Q: The target is an antitoxin Xre/MbcA/ParS-like toxin-binding domain-containing protein from Pseudomonadota.

Target sequence: MHRYDATYIAELATRVFADRKEAAAWLDRASVQLGGRCPREVLGTEDGARRIVELLTQIDDDDRLHGGGITGQR

Starting minibinder: SVNLTVKEAEEIYRIMRRAMLKNPPMEELAKILKKNLKILIEAFKNTKSPEVKQVIKEIVKELEFARKVMKREGKKDALEVLNEADRLVKEDQ

Here is the predicted structure of the unmutated complex.
């Protein structure tokens, strides 16, 4: 069974934001995407952890689409 | 005046969605939502296109959690604009 733990998610967030302090702040800030809950408080369930991985992946995908400059994709 | 294509309305939503995903401090997020949603409201009022109206209705539906969070966080200016969008979409049923 595949599971996401808090260490994995903290490291993923750090890679996505490229800043450990910004990643920690993101995990602790109330999020519209979570109905006002912060990411760290939903990590206690497998479904919550999967949701946080999905959000971080969406940020990372959007950054590659727009942050890598203009390639031929968009 | 603001006349938007479907693609332009979707791009405005993408900007708001990206901001919600990156979740900057709540004051900054509220400013981003307020600014971009005002553009959608004006387009909704001005458009003759049923397709543009429908896209904006869907965008407003996707902002329901944002409206609840702005209310809880006391972000009155952003909440006012979110409430206006909600009323316009519901009245246009």
């Amino acid at each position: 069974m595949h599971r996401y733990d808090a260490t994995y998610i903290a490291e993923l967030a750090t890679r996505v934001f490229a800043d450990r302090k910004e990643a920690a702040a993101w995990l602790d800030r109330a999020s519209v995407q979570l109905g006002g809950r912060c990411p760290r408080e939903v990590l206690g369930t497998e479904d919550g952890a999967r949701r946080i991985v999905e959000l971080l992946t969406q940020i990372d995908d959007d950054d590659r689409l727009h942050g890598g400059g203009i390639t031929g994709q968009r | 005046s603001v006349n938007l294509t479907v693609k332009e309305a979707e791009e405005i939503y993408r900007i708001m969605r990206r901001a919600m995903l990156k979740n900057p401090p709540m004051e900054e997020l509220a400013k981003i939502l307020k600014k971009n949603l005002k553009i959608l409201i004006e387009a909704f009022k001005n458009t003759k296109s049923p397709e543009v109206k429908q896209v904006i209705k869907e965008i407003v539906k996707e902002l329901e959690f944002a409206r609840k969070v702005m209310k809880r966080e006391g972000k009155k200016d952003a909440l006012e604009v979110l409430n206006e969008a909600d009323r316009l979409v519901k009245e246009d049923q």

A: The structures and binding effects that follow are computed estimates, not measurements, and would need confirming by experiment.

Q: Is the mutant with binder Leu21 to Ala predicted to bind less well than the parent sequence?

A: Yes, less well. Leu21, in the binder's first helix, rests against target Gln33, Gln58 and Ile59 and makes a backbone hydrogen bond to target Trp26. With alanine, no reliable binding arrangement emerges, probably because a methyl group fills too little of that space.

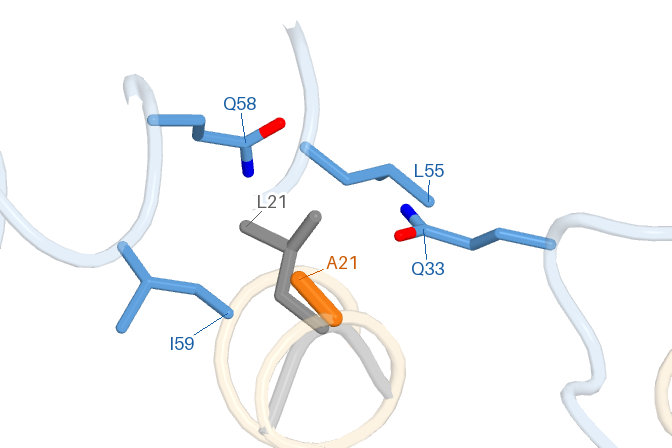
Binder Leu21 to Ala, with the old side chain gray, the new one orange, and target Gln33, Leu55, Gln58 and Ile59 blue. Here and below, any dashes link polar atoms that lie close in one sampled model; the text goes by what most predictions agree on, which may be fewer bonds.

Q: Does Leu21 to Tyr reduce the binder's predicted affinity?

A: Yes, it reduces it. This mutant cannot be placed on the target with confidence either. A large ring with a polar tip may fit poorly where leucine meets target Ile59.

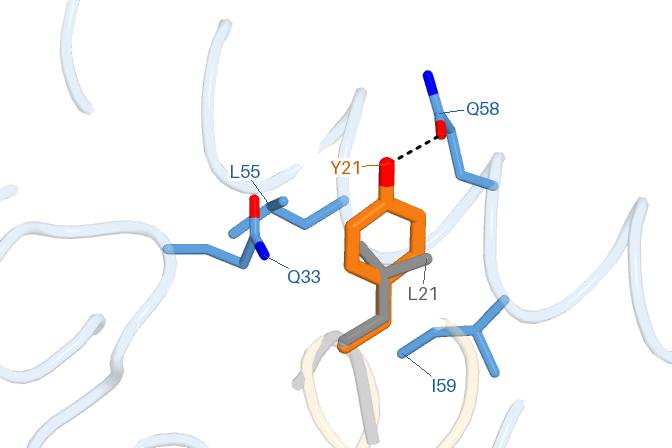
Binder Leu21 to Tyr, beside target Gln33, Leu55, Gln58 and Ile59.

Q: Would you estimate that Arg17 to Gly improves, impairs or maintains binding?

A: It is expected to maintain it. The first helix loses a hydrogen bond to target Gln58, and binder Met20 loses contact with target Gln33, while binder Lys22 gains a backbone hydrogen bond to target Trp26. The arginine's bond seems dispensable, but the parent sequence stays.

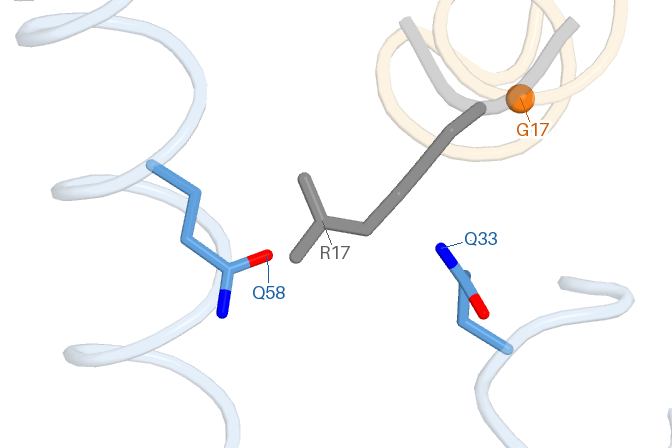
Binder Arg17 to Gly, near target Gln33 and Gln58.

Q: Choose one label for Met20 to Ile: beneficial, detrimental or neutral.

A: Detrimental, by prediction. Met20, in the first helix, lies against target Val32 and Gln33, whereas the mutant has no dependable placement. Methionine's flexible, unbranched chain may follow this surface better than isoleucine can.

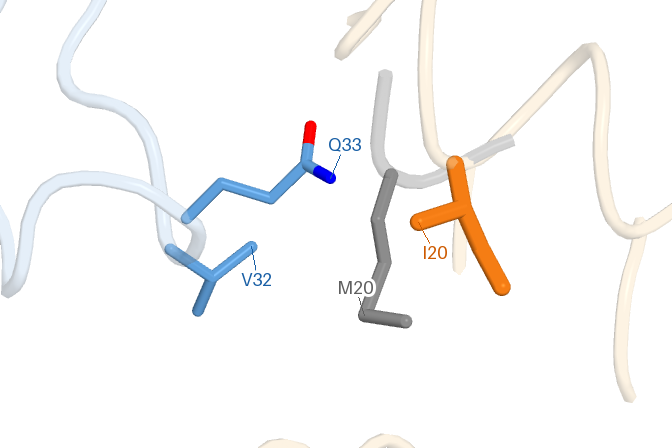
Binder Met20 to Ile, beside target Val32 and Gln33.

Q: Is the Arg72 to Tyr mutant expected to bind less well than the parent sequence?

A: Yes, far less well. Arg72 reaches from the third helix to hydrogen-bond with the backbone of target Gly35. With tyrosine the modelled complex becomes uncertain, perhaps because a rigid ring cannot reproduce that reach.

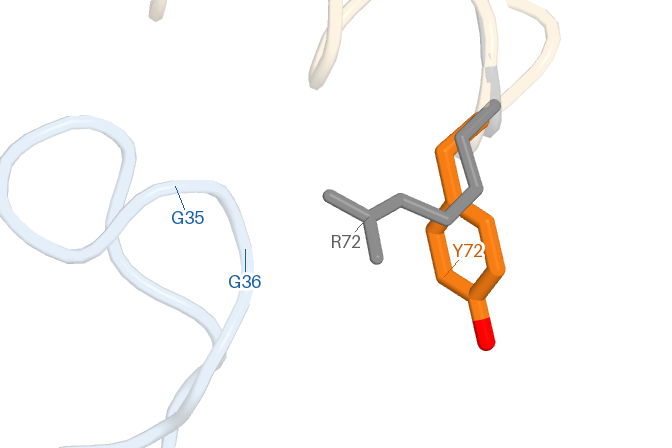
Binder Arg72 to Tyr, with the mutant laid onto the parent's pose, near target Gly35 and Gly36.

Q: Does Ala66 to Tyr reduce the computed affinity?

A: No, it leaves it about as it is. Like alanine, the tyrosine in the third helix touches target Val32, and it adds a hydrogen bond to target Gln33. However, the binder shifts: its Arg18 loses a salt bridge to target Asp62, and its Met20 leaves target Val32 and Gln33. Gains and losses may cancel, and the substitution is not kept.

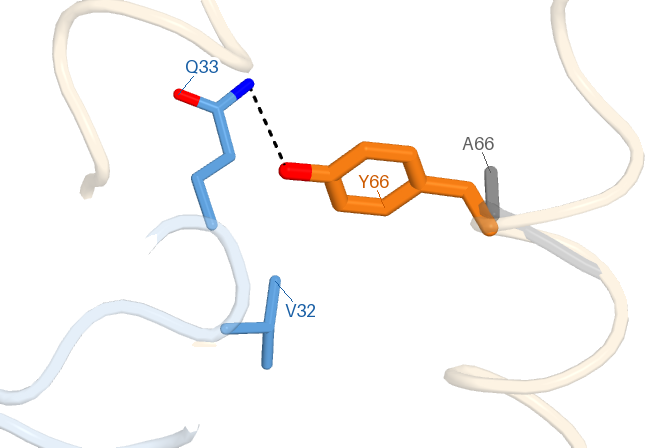
Binder Ala66 to Tyr, with the parent laid onto the mutant's pose, near target Val32 and Gln33.

Q: Estimate whether Arg72 to Leu improves, impairs or maintains binding.

A: It is predicted to impair it. The hydrogen bond to target Gly35 goes, leucine finds no lasting contact, and binder Met20 loses target Gln33. Together with the tyrosine result, this suggests that the target's loop suits a long, flexible hydrogen-bond donor.

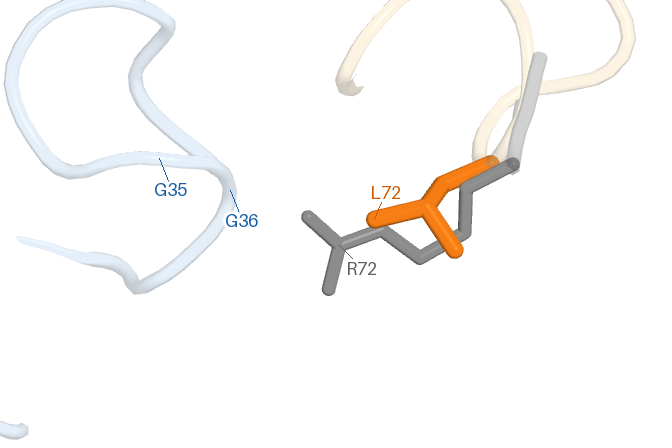
Binder Arg72 to Leu, near target Gly35 and Gly36.

Q: Is Pro24 to Val beneficial, detrimental or neutral?

A: Beneficial, with a large predicted gain. Either residue in this binder loop only grazes target Arg29, but the neighbors change. Binder Lys22 gains a backbone hydrogen bond to target Arg29, and binder Asn23 now lies against target Trp26 and hydrogen-bonds to its backbone. In exchange, Asn23 loses its bond to the backbone of target Ala30, Lys22 leaves target Ile59, and binder Met20 leaves target Gln33. Removing proline's backbone constraint may let the loop settle better. This mutant becomes the parent sequence.

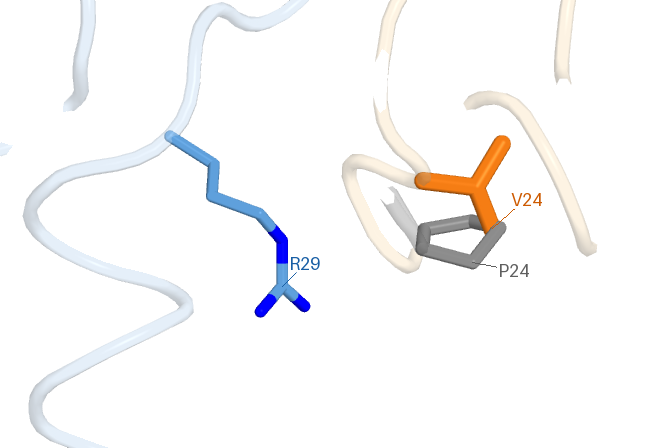
Binder Pro24 to Val, beside target Arg29.

Q: Is the Asn23 to Glu mutant predicted to bind less well than this new parent sequence?

A: Yes, far less well. In the same loop, Asn23 nestles against target Trp26 and Ser31 and makes hydrogen bonds with both and with target Arg29. Glutamate yields no convincing complex. It is longer, charged and unable to donate a side-chain hydrogen bond, any of which could upset that network.

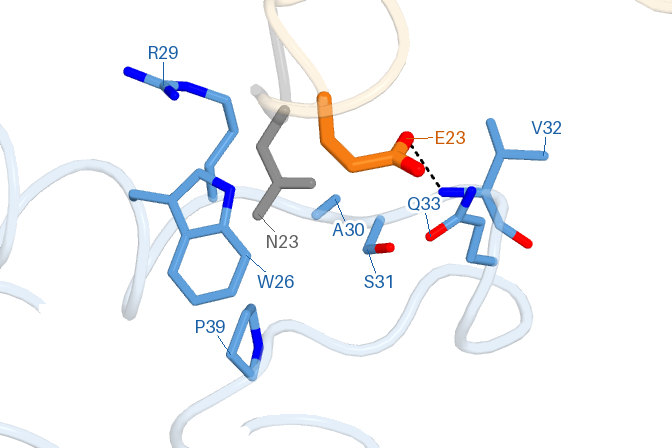
Binder Asn23 to Glu, among target residues including Trp26, Arg29, Ala30 and Ser31.

Q: Does Thr5 to Ser reduce the modelled affinity?

A: No, it stays about the same. Neither residue, in a loop near the binder's N-terminus, keeps any contact with the target. Thr5 is retained.

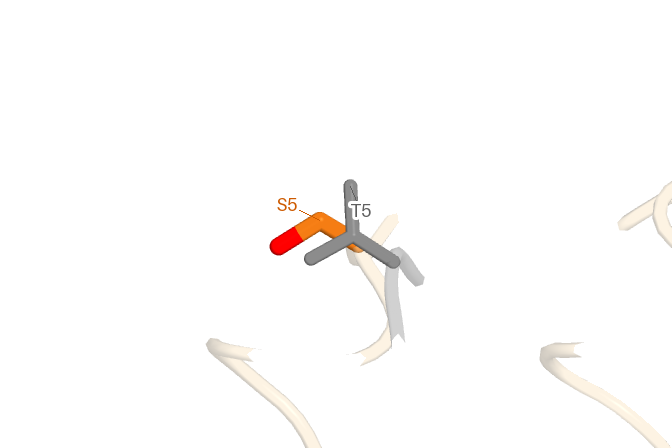
Binder Thr5 to Ser, with no target residue close enough to draw.

Q: Would Ala9 to Val improve, impair or maintain binding?

A: It likely maintains predicted binding. This part of the first helix does not engage the target with either side chain, and the parent sequence is unchanged.

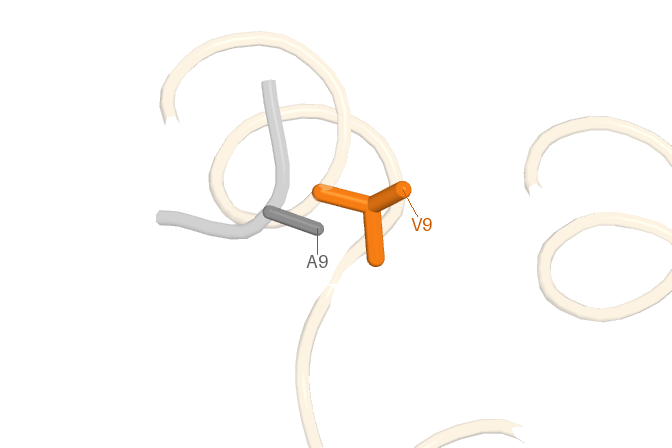
Binder Ala9 to Val, with no target residue near enough to show.

Q: Which label fits Met20 to His: beneficial, detrimental or neutral?

A: Strongly detrimental in the prediction. In the parent sequence Met20 leans on target Val32, and with histidine the binder's position is unresolved. A polar ring and the branched isoleucine both fall short, so a slender, nonpolar chain seems to suit this spot.

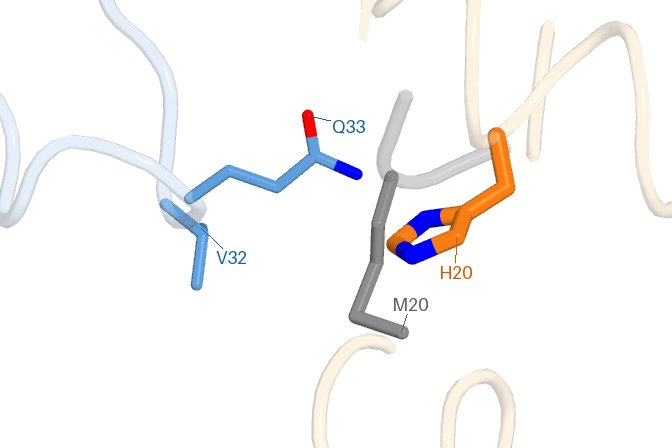
Binder Met20 to His, beside target Val32 and Gln33.

Q: Is the Leu21 to Phe mutant expected to bind less well than the parent sequence?

A: Yes, far less well. Phenylalanine keeps leucine's contacts with target Trp26, Gln33, Gln58 and Ile59, but binder Arg14 loses its salt bridge to target Asp62, and binder Arg17 its hydrogen bond to target Gln58. The ring may nudge the helix, though these losses do not clearly explain so large a drop. Alanine, tyrosine and phenylalanine all trail leucine, which suggests that size and shape matter here.

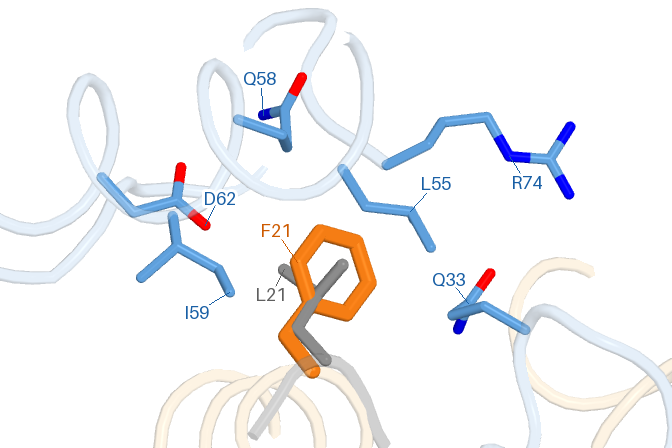
Binder Leu21 to Phe, among target residues including Gln33, Gln58, Ile59 and Asp62.

Q: Does Met26 to Leu reduce the predicted affinity?

A: No, it leaves it much as it is. Both side chains reach from the second helix to target Ala30, so either nonpolar residue seems to serve. Met26 stays.

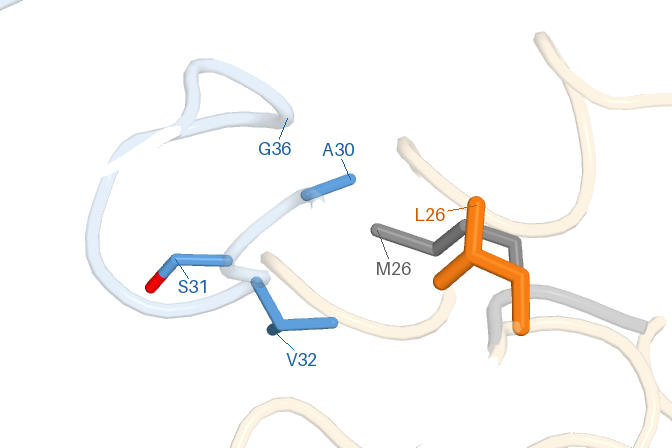
Binder Met26 to Leu, near target Ala30, Ser31, Val32 and Gly36.

Q: Estimate whether Phe65 to Pro improves, impairs or maintains binding.

A: It is predicted to improve it. Phe65, in the third helix, sits against target Val32, which proline only brushes. The contacts do not explain the gain, and proline usually disturbs a helix. The substitution joins Val24 in the parent sequence.

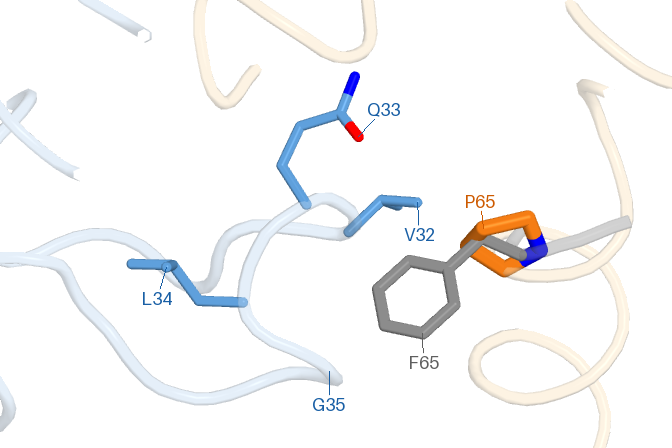
Binder Phe65 to Pro, near target Val32, Gln33, Leu34 and Gly35.

Q: Choose a label for Asp77 to Glu: beneficial, detrimental or neutral.

A: Neutral, as computed. This fourth-helix position keeps its charge and has no persistent target contact either way. The substitution is not carried forward.

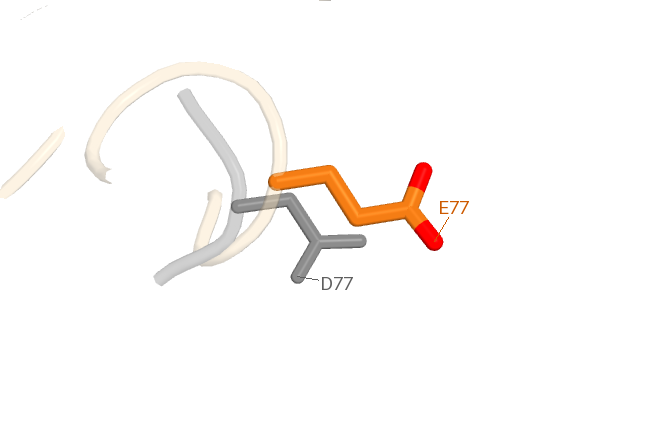
Binder Asp77 to Glu, with no target residue within drawing range.

Q: Is the Asn23 to Leu mutant predicted to bind less well than the parent sequence?

A: Yes, far less well. Binder Asn23 fits against target Trp26, Arg29, Ala30 and Ser31, with hydrogen bonds to Arg29 and the backbone of Trp26. The mutant has no trustworthy docked position. Leucine is similar in size, so this result and the glutamate one point to the amide's hydrogen bonding as the likely need.

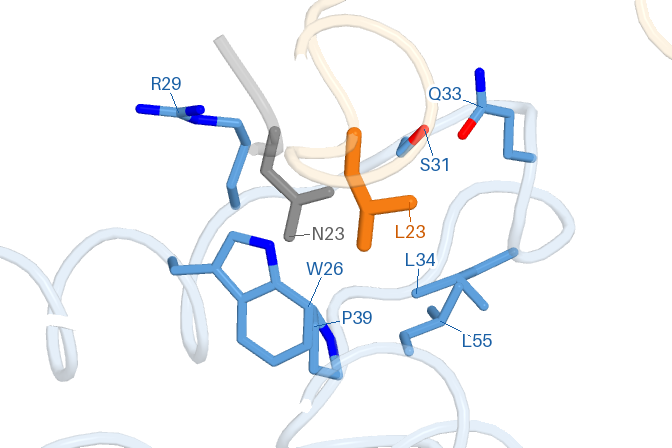
Binder Asn23 to Leu, among target residues including Trp26, Arg29, Ser31 and Gln33.

Q: Which design comes out best overall?

A: The one carrying Pro24 to Val and Phe65 to Pro. It is predicted to bind far better than the start, with a confidently modelled interface.

Its sequence: SVNLTVKEAEEIYRIMRRAMLKNVPMEELAKILKKNLKILIEAFKNTKSPEVKQVIKEIVKELEPARKVMKREGKKDALEVLNEADRLVKEDQ

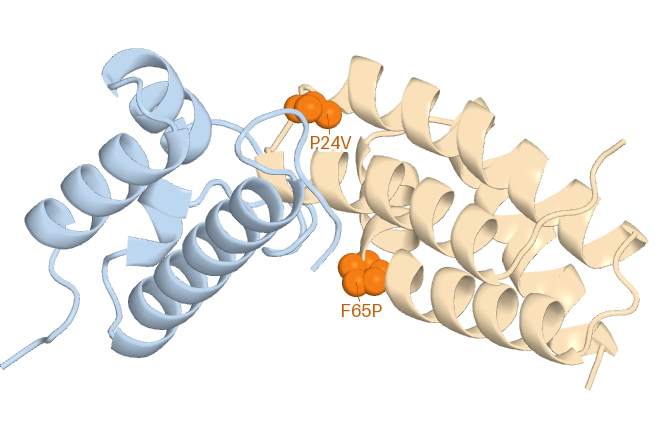
The whole final complex, with the target pale blue, the binder pale orange, and the side chains from Pro24 to Val and Phe65 to Pro as orange spheres.

Q: What does this target want from a binder?

A: The predictions favor an interface centered on the end of the binder's first helix and the following loop: flexible Met20 against target Val32, medium-sized aliphatic Leu21 against target Gln58 and Ile59, and the small amide of Asn23 bonded to the backbone of target Trp26. They also favor binder Arg72 as a donor to the backbone of target Gly35. Binder Arg18 pairs with target Asp62 and Asp63, though no mutant tests it directly.

In the binder, valine is favored over proline at 24, and proline over phenylalanine at 65, although both sites scarcely touch the target. The substitutions tried at 5, 9, 17, 26, 66 and 77 make little difference. The predictions argue against alanine or aromatic rings at 21, isoleucine or histidine at 20, glutamate or leucine at 23, and tyrosine or leucine at 72.